# Shaping a Helical Minibinder for a Cupin Surface

How does a small protein grip a surface where greasy side chains lie among charged ones? The target, a cupin type-2 domain-containing protein, poses this problem across its strands and loops. Burying its phenylalanines and prolines is favorable, but any glutamate or backbone group that loses water along the way needs a new partner.

Target sequence: MAEQEPSPPHPAGAKALRRGNLFSPLPPAGLEEHFELLFAGGACRVERIVSHGQASPPGFWYEQPEDEWVVLLQGSAELGFADGARLALEPGDWVELPAGCPHRVEATAVGTVWLAVHCARDPD

Starting binder, 67 residues: DEARIRYEIRVFLEQFRTLLSQFLREVRELRESGASEEEFEETFEGFLRIFRQYFQRFMLRIEAALQ

Co-folded model of the target and the binder:
């Protein structure tokens, strides 16, 4: 396993490059999923999400005012939707969650890694 | 900048309003069913868990906007 430190600034031009690895290090397990903002520009945000067995509490739904495109990269998960549909996700599976779409996380495996892209519908 | 910060505040407030609405509905249903103190505590803990997730994401985005 390679050391996981931020890249030092490049000497030429004094630029600092942000870099990392989606799979290492992973935050330790806790009550909540872990969110890391990887990129924010214009109307879009890119986040890494790490889940360690978390599921949505009974009666609670995630609803957000942004479009979301999310891919599962490691582990496994199941999403639930307001119409009763369930969607099982394996590595490589992705889903688009339109703004205002209620959804819940029914299950996640320990060490599950997601990459999520959020886009504003009205960036004003 | 200021426009990005205003947008992130709007996103967070909308998420919180929806979450609070869900919590109040759950509490009402528990009261009507004669639920135990433990059931009320579990519902409150569920609310807090999602609130912290929304707030964490909000703070990350605000910090980035202030950079």
């Amino acid at each position: 396993m390679a050391e996981q430190e931020p890249s030092p600034p490049h000497p030429a031009g004094a630029k600092a490059l942000r870099r990392g690895n989606l799979f290492s290090p992973l935050p330790p397990a806790g009550l909540e999923e872990h969110f890391e903002l990887l990129f924010a520009g214009g109307a879009c945000r890119v986040e890494r999400i790490v889940s360690h067995g978390q599921a949505s509490p009974p009666g609670f739904w995630y609803e957000q005012p942004e479009d979301e495109w999310v891919v599962l990269l490691q582990g496994s998960a199941e999403l639930g939707f307001a119409d009763g549909a369930r969607l099982a996700l394996e590595p490589g599976d992705w889903v688009e969650l339109p703004a205002g779409c209620p959804h819940r996380v029914e299950a996640t495996a320990v060490g599950t890694v997601w990459l999520a892209v959020h886009c504003a519908r009205d960036p004003d | 900048d200021e426009a990005r910060i205003r947008y992130e505040i709007r996103v967070f407030l909308e998420q919180f309003r929806t979450l609070l609405s869900q919590f109040l509905r759950e509490v009402r249903e528990l009261r009507e069913s004669g639920a135990s103190e433990e059931e009320f505590e579990e519902t409150f803990e569920g609310f807090l868990r999602i609130f912290r997730q929304y707030f964490q994401r909000f703070m990350l985005r605000i910090e980035a906007a202030l950079q």

None of these binders has been made or assayed, so all structures and outcomes are computed predictions.

The binder's helix 1 follows the target loop from Gly59 to Glu66. Helix 2 also covers target Phe60 and reaches Glu32, Phe35 and Glu47. Each mutant makes replacements in the working design, the best binder so far.

## Arg52→Tyr/Gln53→Phe

What happens when two polar neighbors on helix 2 turn aromatic?

Result: Predicted affinity falls sharply. Binder Arg52 normally forms a salt bridge with target Glu32, while Gln53 rests against target Glu32 and Phe35 and hydrogen-bonds to Tyr62. The mutant cannot be placed reliably, so blaming the loss of these polar bonds is an inference.

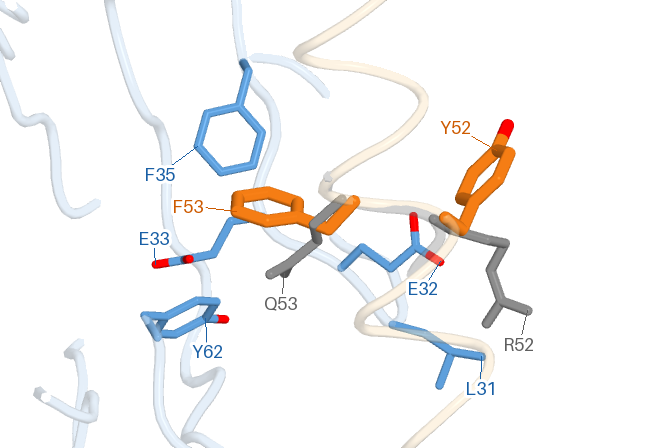
Arg52→Tyr/Gln53→Phe is overlaid on the earlier pose, with old side chains gray, new ones orange, and target residues including Glu32, Phe35 and Tyr62 blue. The close-ups each come from a single predicted structure, whose polar contacts are dashed; a bond that most other predictions lack is treated as absent in the text.

## Gln15→Leu/Arg49→Val

How does one more hydrophobic residue on each helix fare?

Result: Predicted affinity rises, and this becomes the working design. Binder Leu15 keeps the contact with target Gln64 and adds Pro65, a suitable nonpolar partner. Val49 gives up arginine's contacts with target Pro57 and the Ala55 backbone, and only grazes Glu32. Either replacement could be responsible.

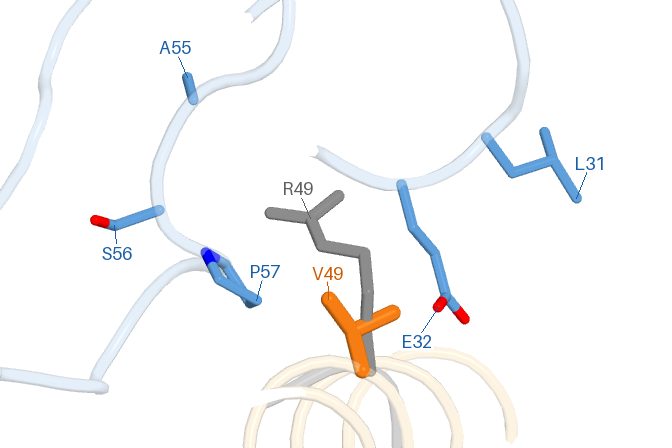
Arg49→Val is shown near target Glu32, Ala55 and Pro57.

## Gln53→Phe/Tyr54→Glu/Arg57→Lys/Leu60→Pro

What follows from reworking the later turns of helix 2?

Result: Predicted affinity falls steeply, and no dependable pose emerges. Proline tends to break helices, and binder Glu54 puts an acid where a ring lay against target Tyr62. Both are plausible causes.

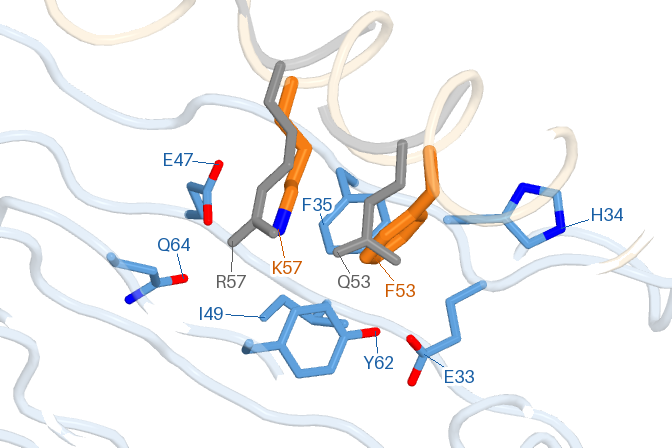
Gln53→Phe/Arg57→Lys is overlaid on the earlier pose beside target Phe35, Glu47 and Tyr62.

## Glu8→Asp/Leu15→Phe/Ile50→Phe/Tyr54→His

What if both helices gain phenylalanine while two other side chains shrink?

Result: There is a large fall in predicted affinity. Binder Asp8 still pairs with target Arg45, and His54 still meets target Tyr62. Phe15 loses leucine's contacts, whereas Phe50 adds target Trp61 and Tyr62. Touching more residues need not mean fitting better.

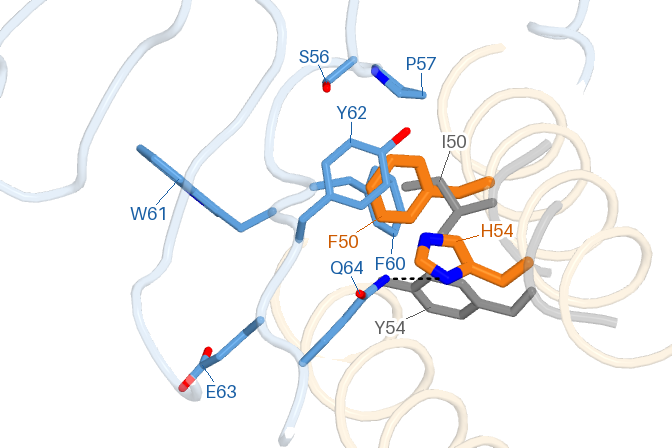
Ile50→Phe/Tyr54→His appears with target Pro57, Phe60, Trp61 and Tyr62.

## Glu26→Asn/Arg57→Tyr

What does removing a charge from each helix do?

Result: Predicted affinity falls. Binder Asn26 gains a hydrogen bond to the target's Gly59 backbone. Tyr57 touches target Glu47 and His118, but lacks arginine's salt bridge to the first and hydrogen bond to the second, which probably outweighs that gain.

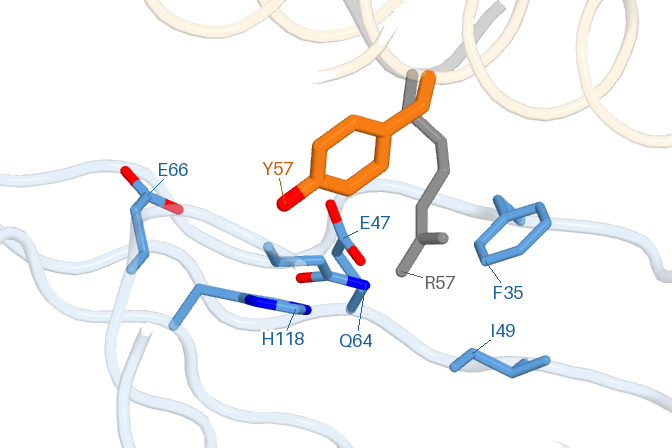
Arg57→Tyr is shown with target Phe35, Glu47 and His118.

## Leu19→Phe/Gly46→Val/Gln56→Lys/Leu60→Val

How does resizing nonpolar residues on both helices combine with a new lysine?

Result: Predicted affinity falls a long way. Binder Lys56 pairs with target Glu32, and the valines touch target Pro57 and Leu37. However, Phe19 scarcely reaches target Phe60, which also loses contact with binder Phe23 and Thr43. Added bulk may spoil the fit around that ring.

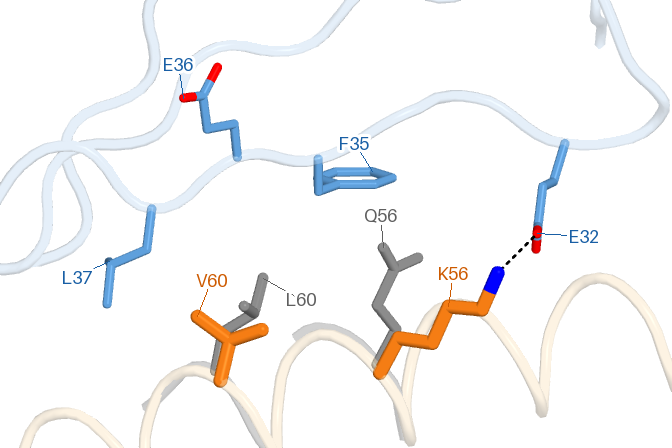
Gln56→Lys/Leu60→Val appears beside target Glu32, Phe35 and Leu37.

## Arg10→Glu/Glu39→Ala/Gln56→Arg/Arg61→Tyr

What comes of redistributing charge across the helices?

Result: The mutant's predicted affinity falls. Binder Arg56 gains a salt bridge with target Glu32. Tyr61 trades a salt bridge with target Glu66 for contact with Leu37 and a hydrogen bond to Glu47. Binder positions 10 and 39 stay off the interface, and the contacts do not clearly explain the decline.

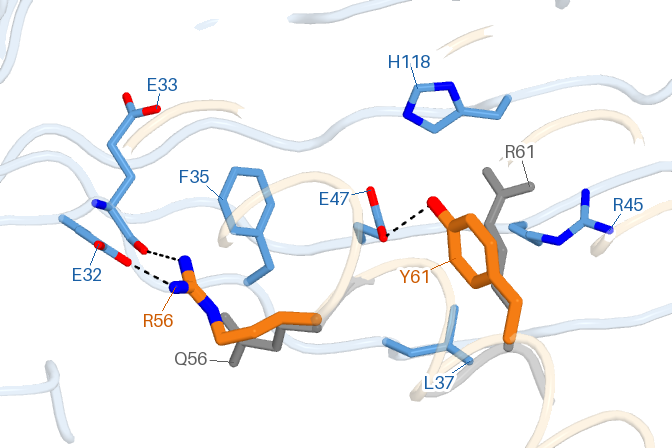
Gln56→Arg/Arg61→Tyr is drawn with target Glu32, Leu37, Arg45 and Glu47.

## Phe16→Tyr/Leu60→Gln

What if one residue on each helix becomes more polar?

Result: Predicted affinity rises, and both replacements carry forward. Binder Gln60 keeps leucine's contact with target Leu37 and adds hydrogen bonds to the backbone of Phe35 and Leu37. An amide both donates and accepts, which suits exposed strand backbone. Binder position 16 makes no lasting target contact either way, so Gln60 is the likelier contributor, though it is not tested alone.

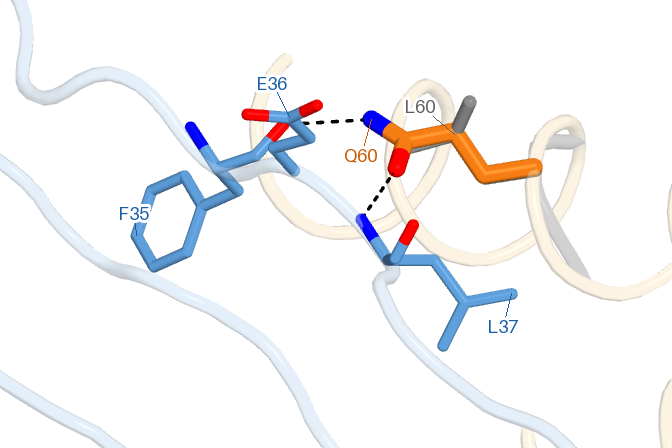
Leu60→Gln is shown beside target Phe35, Glu36 and Leu37.

## Glu26→Val/Phe47→Tyr/Gln56→Lys/Arg61→Leu

How does the binder respond when two charges turn aliphatic and helix 2 gains a hydroxyl and a lysine?

Result: Predicted affinity rises, giving a new working design. Binder Tyr47 lies against target Pro57 and Phe60 and hydrogen-bonds to the backbone of Pro58, Gly59 and Phe60, which phenylalanine's side chain cannot do. Lys56 pairs with target Glu32, and Val26 stays on target Gly59.

Binder Leu61 meets target Leu37 and removes a positive charge beside target Arg45. Together these changes appear to outweigh the lost salt bridges, from binder Arg61 to target Glu66 and from binder Glu8 to target Arg45.

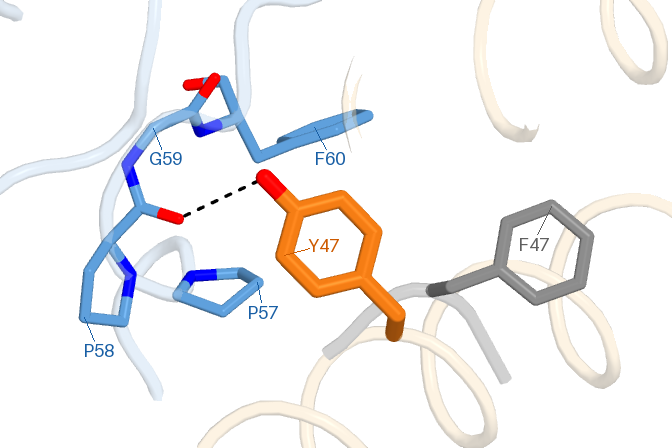
Phe47→Tyr appears with target Pro57, Pro58, Gly59 and Phe60.

## Glu14→Val/Ile50→Phe/Gln60→Trp/Gln67→Glu

What do extra rings on helix 2 bring, with an acid moved from helix 1 to the tail?

Result: Predicted affinity falls sharply. Binder Trp60 touches target Leu37 without glutamine's backbone bonds. Phe50 reaches target Tyr62 while binder Tyr54 loses it, suggesting competition for space. Val14 remains on target Pro65, and the tail makes no steady contact.

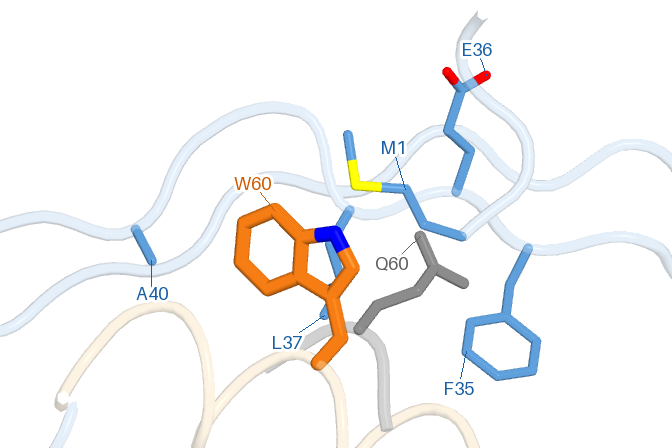
Gln60→Trp is drawn near target Phe35, Glu36 and Leu37.

## Leu19→Arg/Gln53→Met

What if helix 1 gains a charge while helix 2 loses an amide?

Result: A steep fall in predicted affinity follows. Binder Met53 keeps its packing but cannot reproduce the hydrogen bond that Gln53 now makes to the target's Glu33 backbone. Arg19 bonds to the target's Trp61 backbone, yet placing its charge beside target Phe60 may be costly.

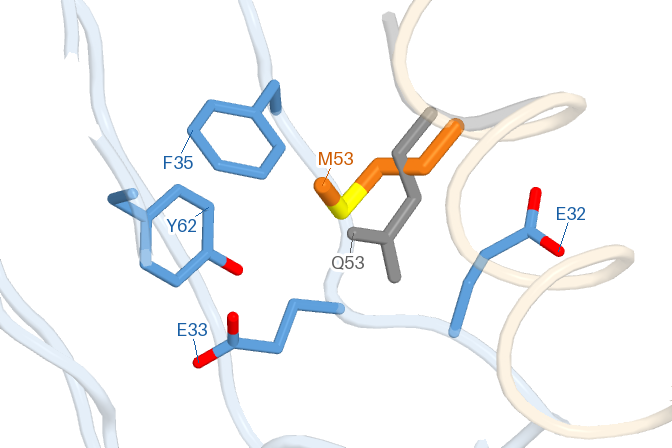
Gln53→Met is shown among target Glu32, Glu33, Phe35 and Tyr62.

## Gln22→Glu/Thr43→Val/Arg57→Gln/Gln67→Tyr

How does a more negative binder fare, with replacements in both helices and the tail?

Result: Predicted affinity falls greatly, and the binder adopts a different pose. Glu22 ends up at target Gly30 instead of Trp61 and Glu63, and Gln57 at target Val110 instead of Glu47. The acidic site may repel the added negative charge.

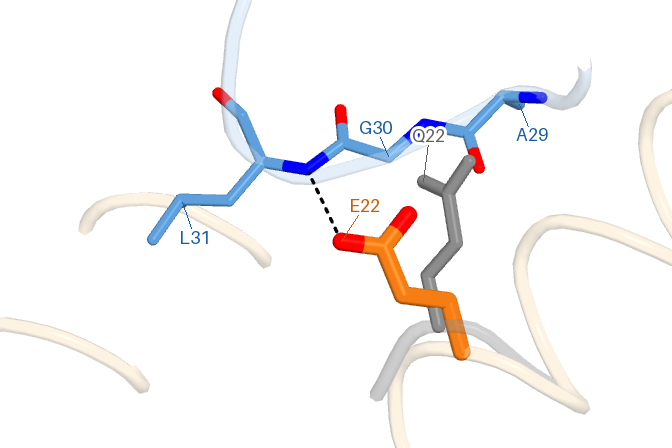
Gln22→Glu appears near target Ala29, Gly30 and Leu31, with the old binder laid onto the new pose.

## Gln22→His/Glu45→Trp/Tyr47→Asn/Arg57→Trp

What happens when rings are redistributed over the helices?

Result: Predicted affinity falls heavily, with no trustworthy pose to inspect. The mutant removes binder Gln22 and Tyr47, both bonded to the target loop around Phe60, along with the salt bridge to target Glu47. Their separate costs cannot be told apart.

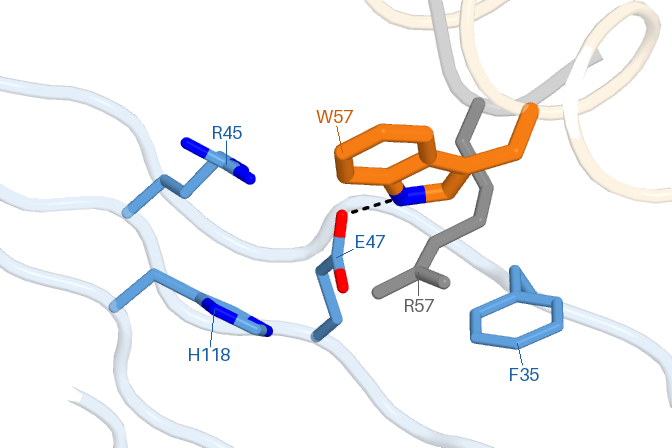
Arg57→Trp is drawn with target Phe35, Arg45, Glu47 and His118.

## Leu15→Lys/Tyr47→Gly/Gln53→Val/Leu61→His

What if two leucines turn polar and two helix 2 residues shrink?

Result: Predicted affinity falls far below the working design's. Binder Lys15 contacts target Gln64 and Pro65, and His61 bonds to target Glu47. But Gly47 and Val53 lose their predecessors' hydrogen bonds to the target backbone, and glycine may also loosen the helix.

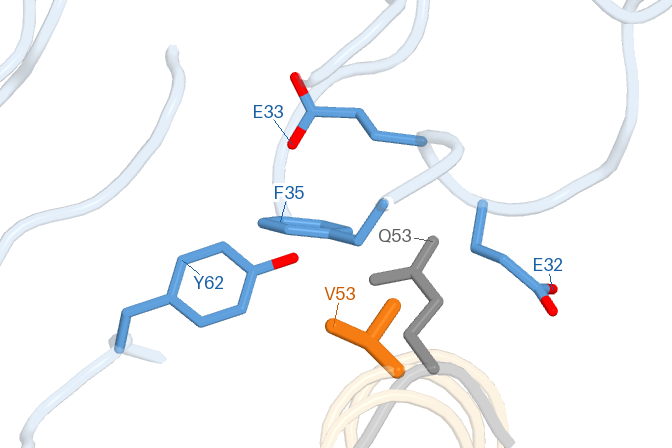
Gln53→Val appears beside target Glu32, Glu33 and Phe35.

## Glu14→Tyr/Thr18→Arg/Tyr47→Ile/Arg57→Tyr

What follows when tyrosines and an arginine are rearranged across the helices?

Result: Predicted affinity falls sharply as the pose shifts. Binder Tyr14 stays on target Pro65, and Arg18 pairs with target Glu63. The likely costs lie on helix 2, where Ile47 only brushes target Pro57 and Tyr57 offers target Glu47 a neutral hydrogen bond in place of a salt bridge.

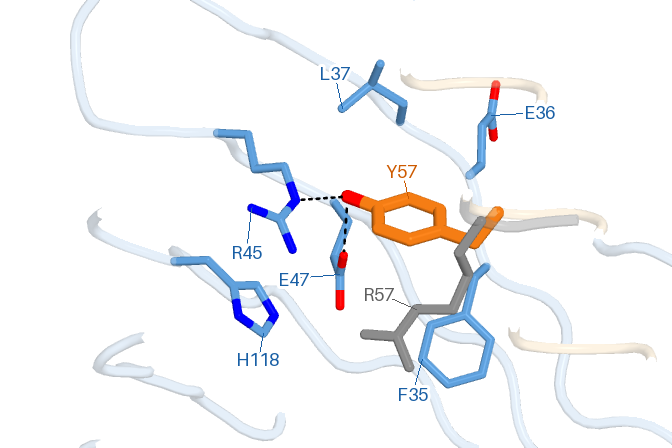
Arg57→Tyr is shown near target Phe35, Leu37 and Glu47.

## Gln22→His/Gly46→Leu/Arg52→Trp/Gln53→Ile

How does a greasier helix 2 combine with histidine on helix 1?

Result: The fall in predicted affinity is large, and the binder's placement is uncertain. Removing Gln22, Arg52 and Gln53 takes polar partners from target Trp61, Glu32 and Glu33, respectively. Hydrophobic bulk presumably cannot substitute for them.

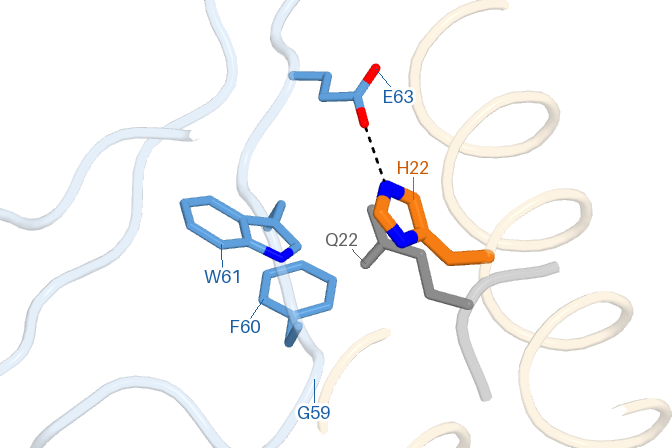
Gln22→His is drawn beside target Phe60, Trp61 and Glu63.

## Tyr47→Leu/Gln53→Val

What if just these two helix 2 positions become aliphatic?

Result: Predicted affinity falls steeply. Binder Leu47 still touches target Pro57 and Phe60, and Val53 still touches target Glu32 and Phe35. Both lose their hydrogen bonds to the target backbone. Because the packing partners survive, this suggests that the bonds matter at one or both positions.

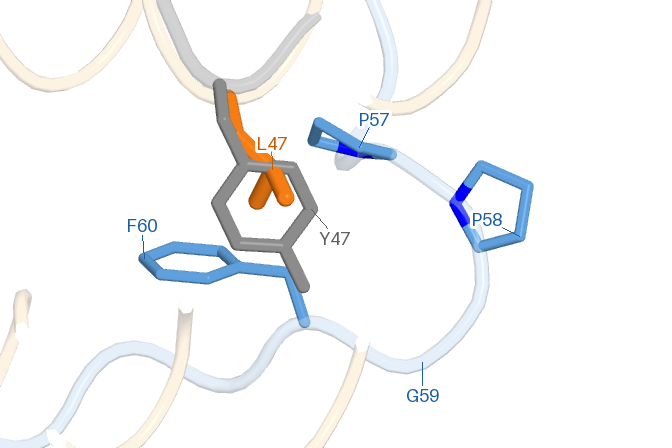
Tyr47→Leu appears with target Pro57 through Phe60.

## Tyr7→Leu/Gln53→His

What comes of removing a ring from helix 1 and adding one to helix 2?

Result: Predicted affinity falls by a wide margin. Binder Leu7 sits against target Ala43 and Ala120 but loses the hydrogen bond to Glu66. His53 retains only target Phe35. Although polar, histidine may lack the reach or geometry for the target's Glu33 backbone.

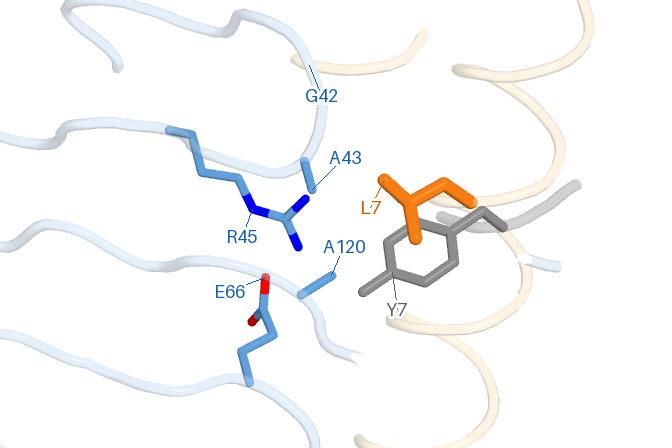
Tyr7→Leu is shown near target Ala43, Glu66 and Ala120.

## What this target wants from a binder

The best design combines Gln15→Leu/Arg49→Val, Phe16→Tyr/Leu60→Gln and Glu26→Val/Phe47→Tyr/Gln56→Lys/Arg61→Leu. Its predicted affinity is far above the starting binder's, and its interface is modelled with confidence.

Final sequence: DEARIRYEIRVFLELYRTLLSQFLRVVRELRESGASEEEFEETFEGYLVIFRQYFKRFMQLIEAALQ

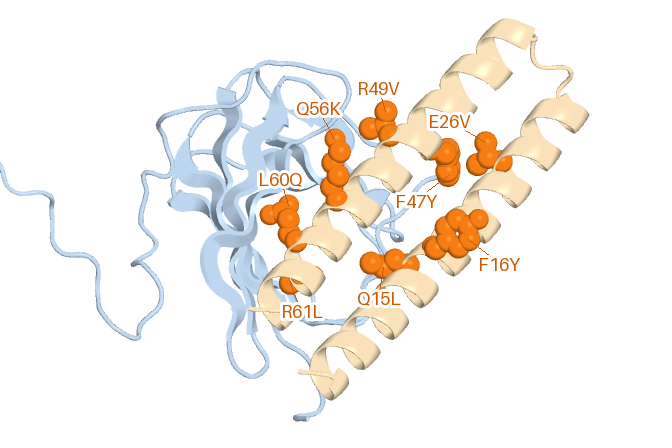
The whole final complex shows the target in pale blue and the binder in pale orange, with side chains that differ from the start as orange spheres.

The predictions favor side chains that pack against the target while hydrogen-bonding to its backbone. Binder Tyr47 and Gln22 do this around target Phe60, and binder Gln53 and Gln60 do it along target Glu32 to Leu37. Aliphatic residues complete the fit, with binder Leu19 and Ile50 on target Phe60 and Leu61 beside target Leu37 and Arg45. Binder Tyr7 and Tyr54 cover target Glu66 and Tyr62. Positive charge is favored opposite acids: binder Arg57 at target Glu47, and Arg52 and Lys56 at target Glu32.

The predictions disfavor mutants that replace binder Gln22, Tyr47, Gln53 or Arg57, put phenylalanine at 19 or 50, or introduce proline into helix 2. Because replacements always come in groups, each preference is an inference. The recurring pattern is that extra hydrophobic bulk does not make up for a well-placed polar bond.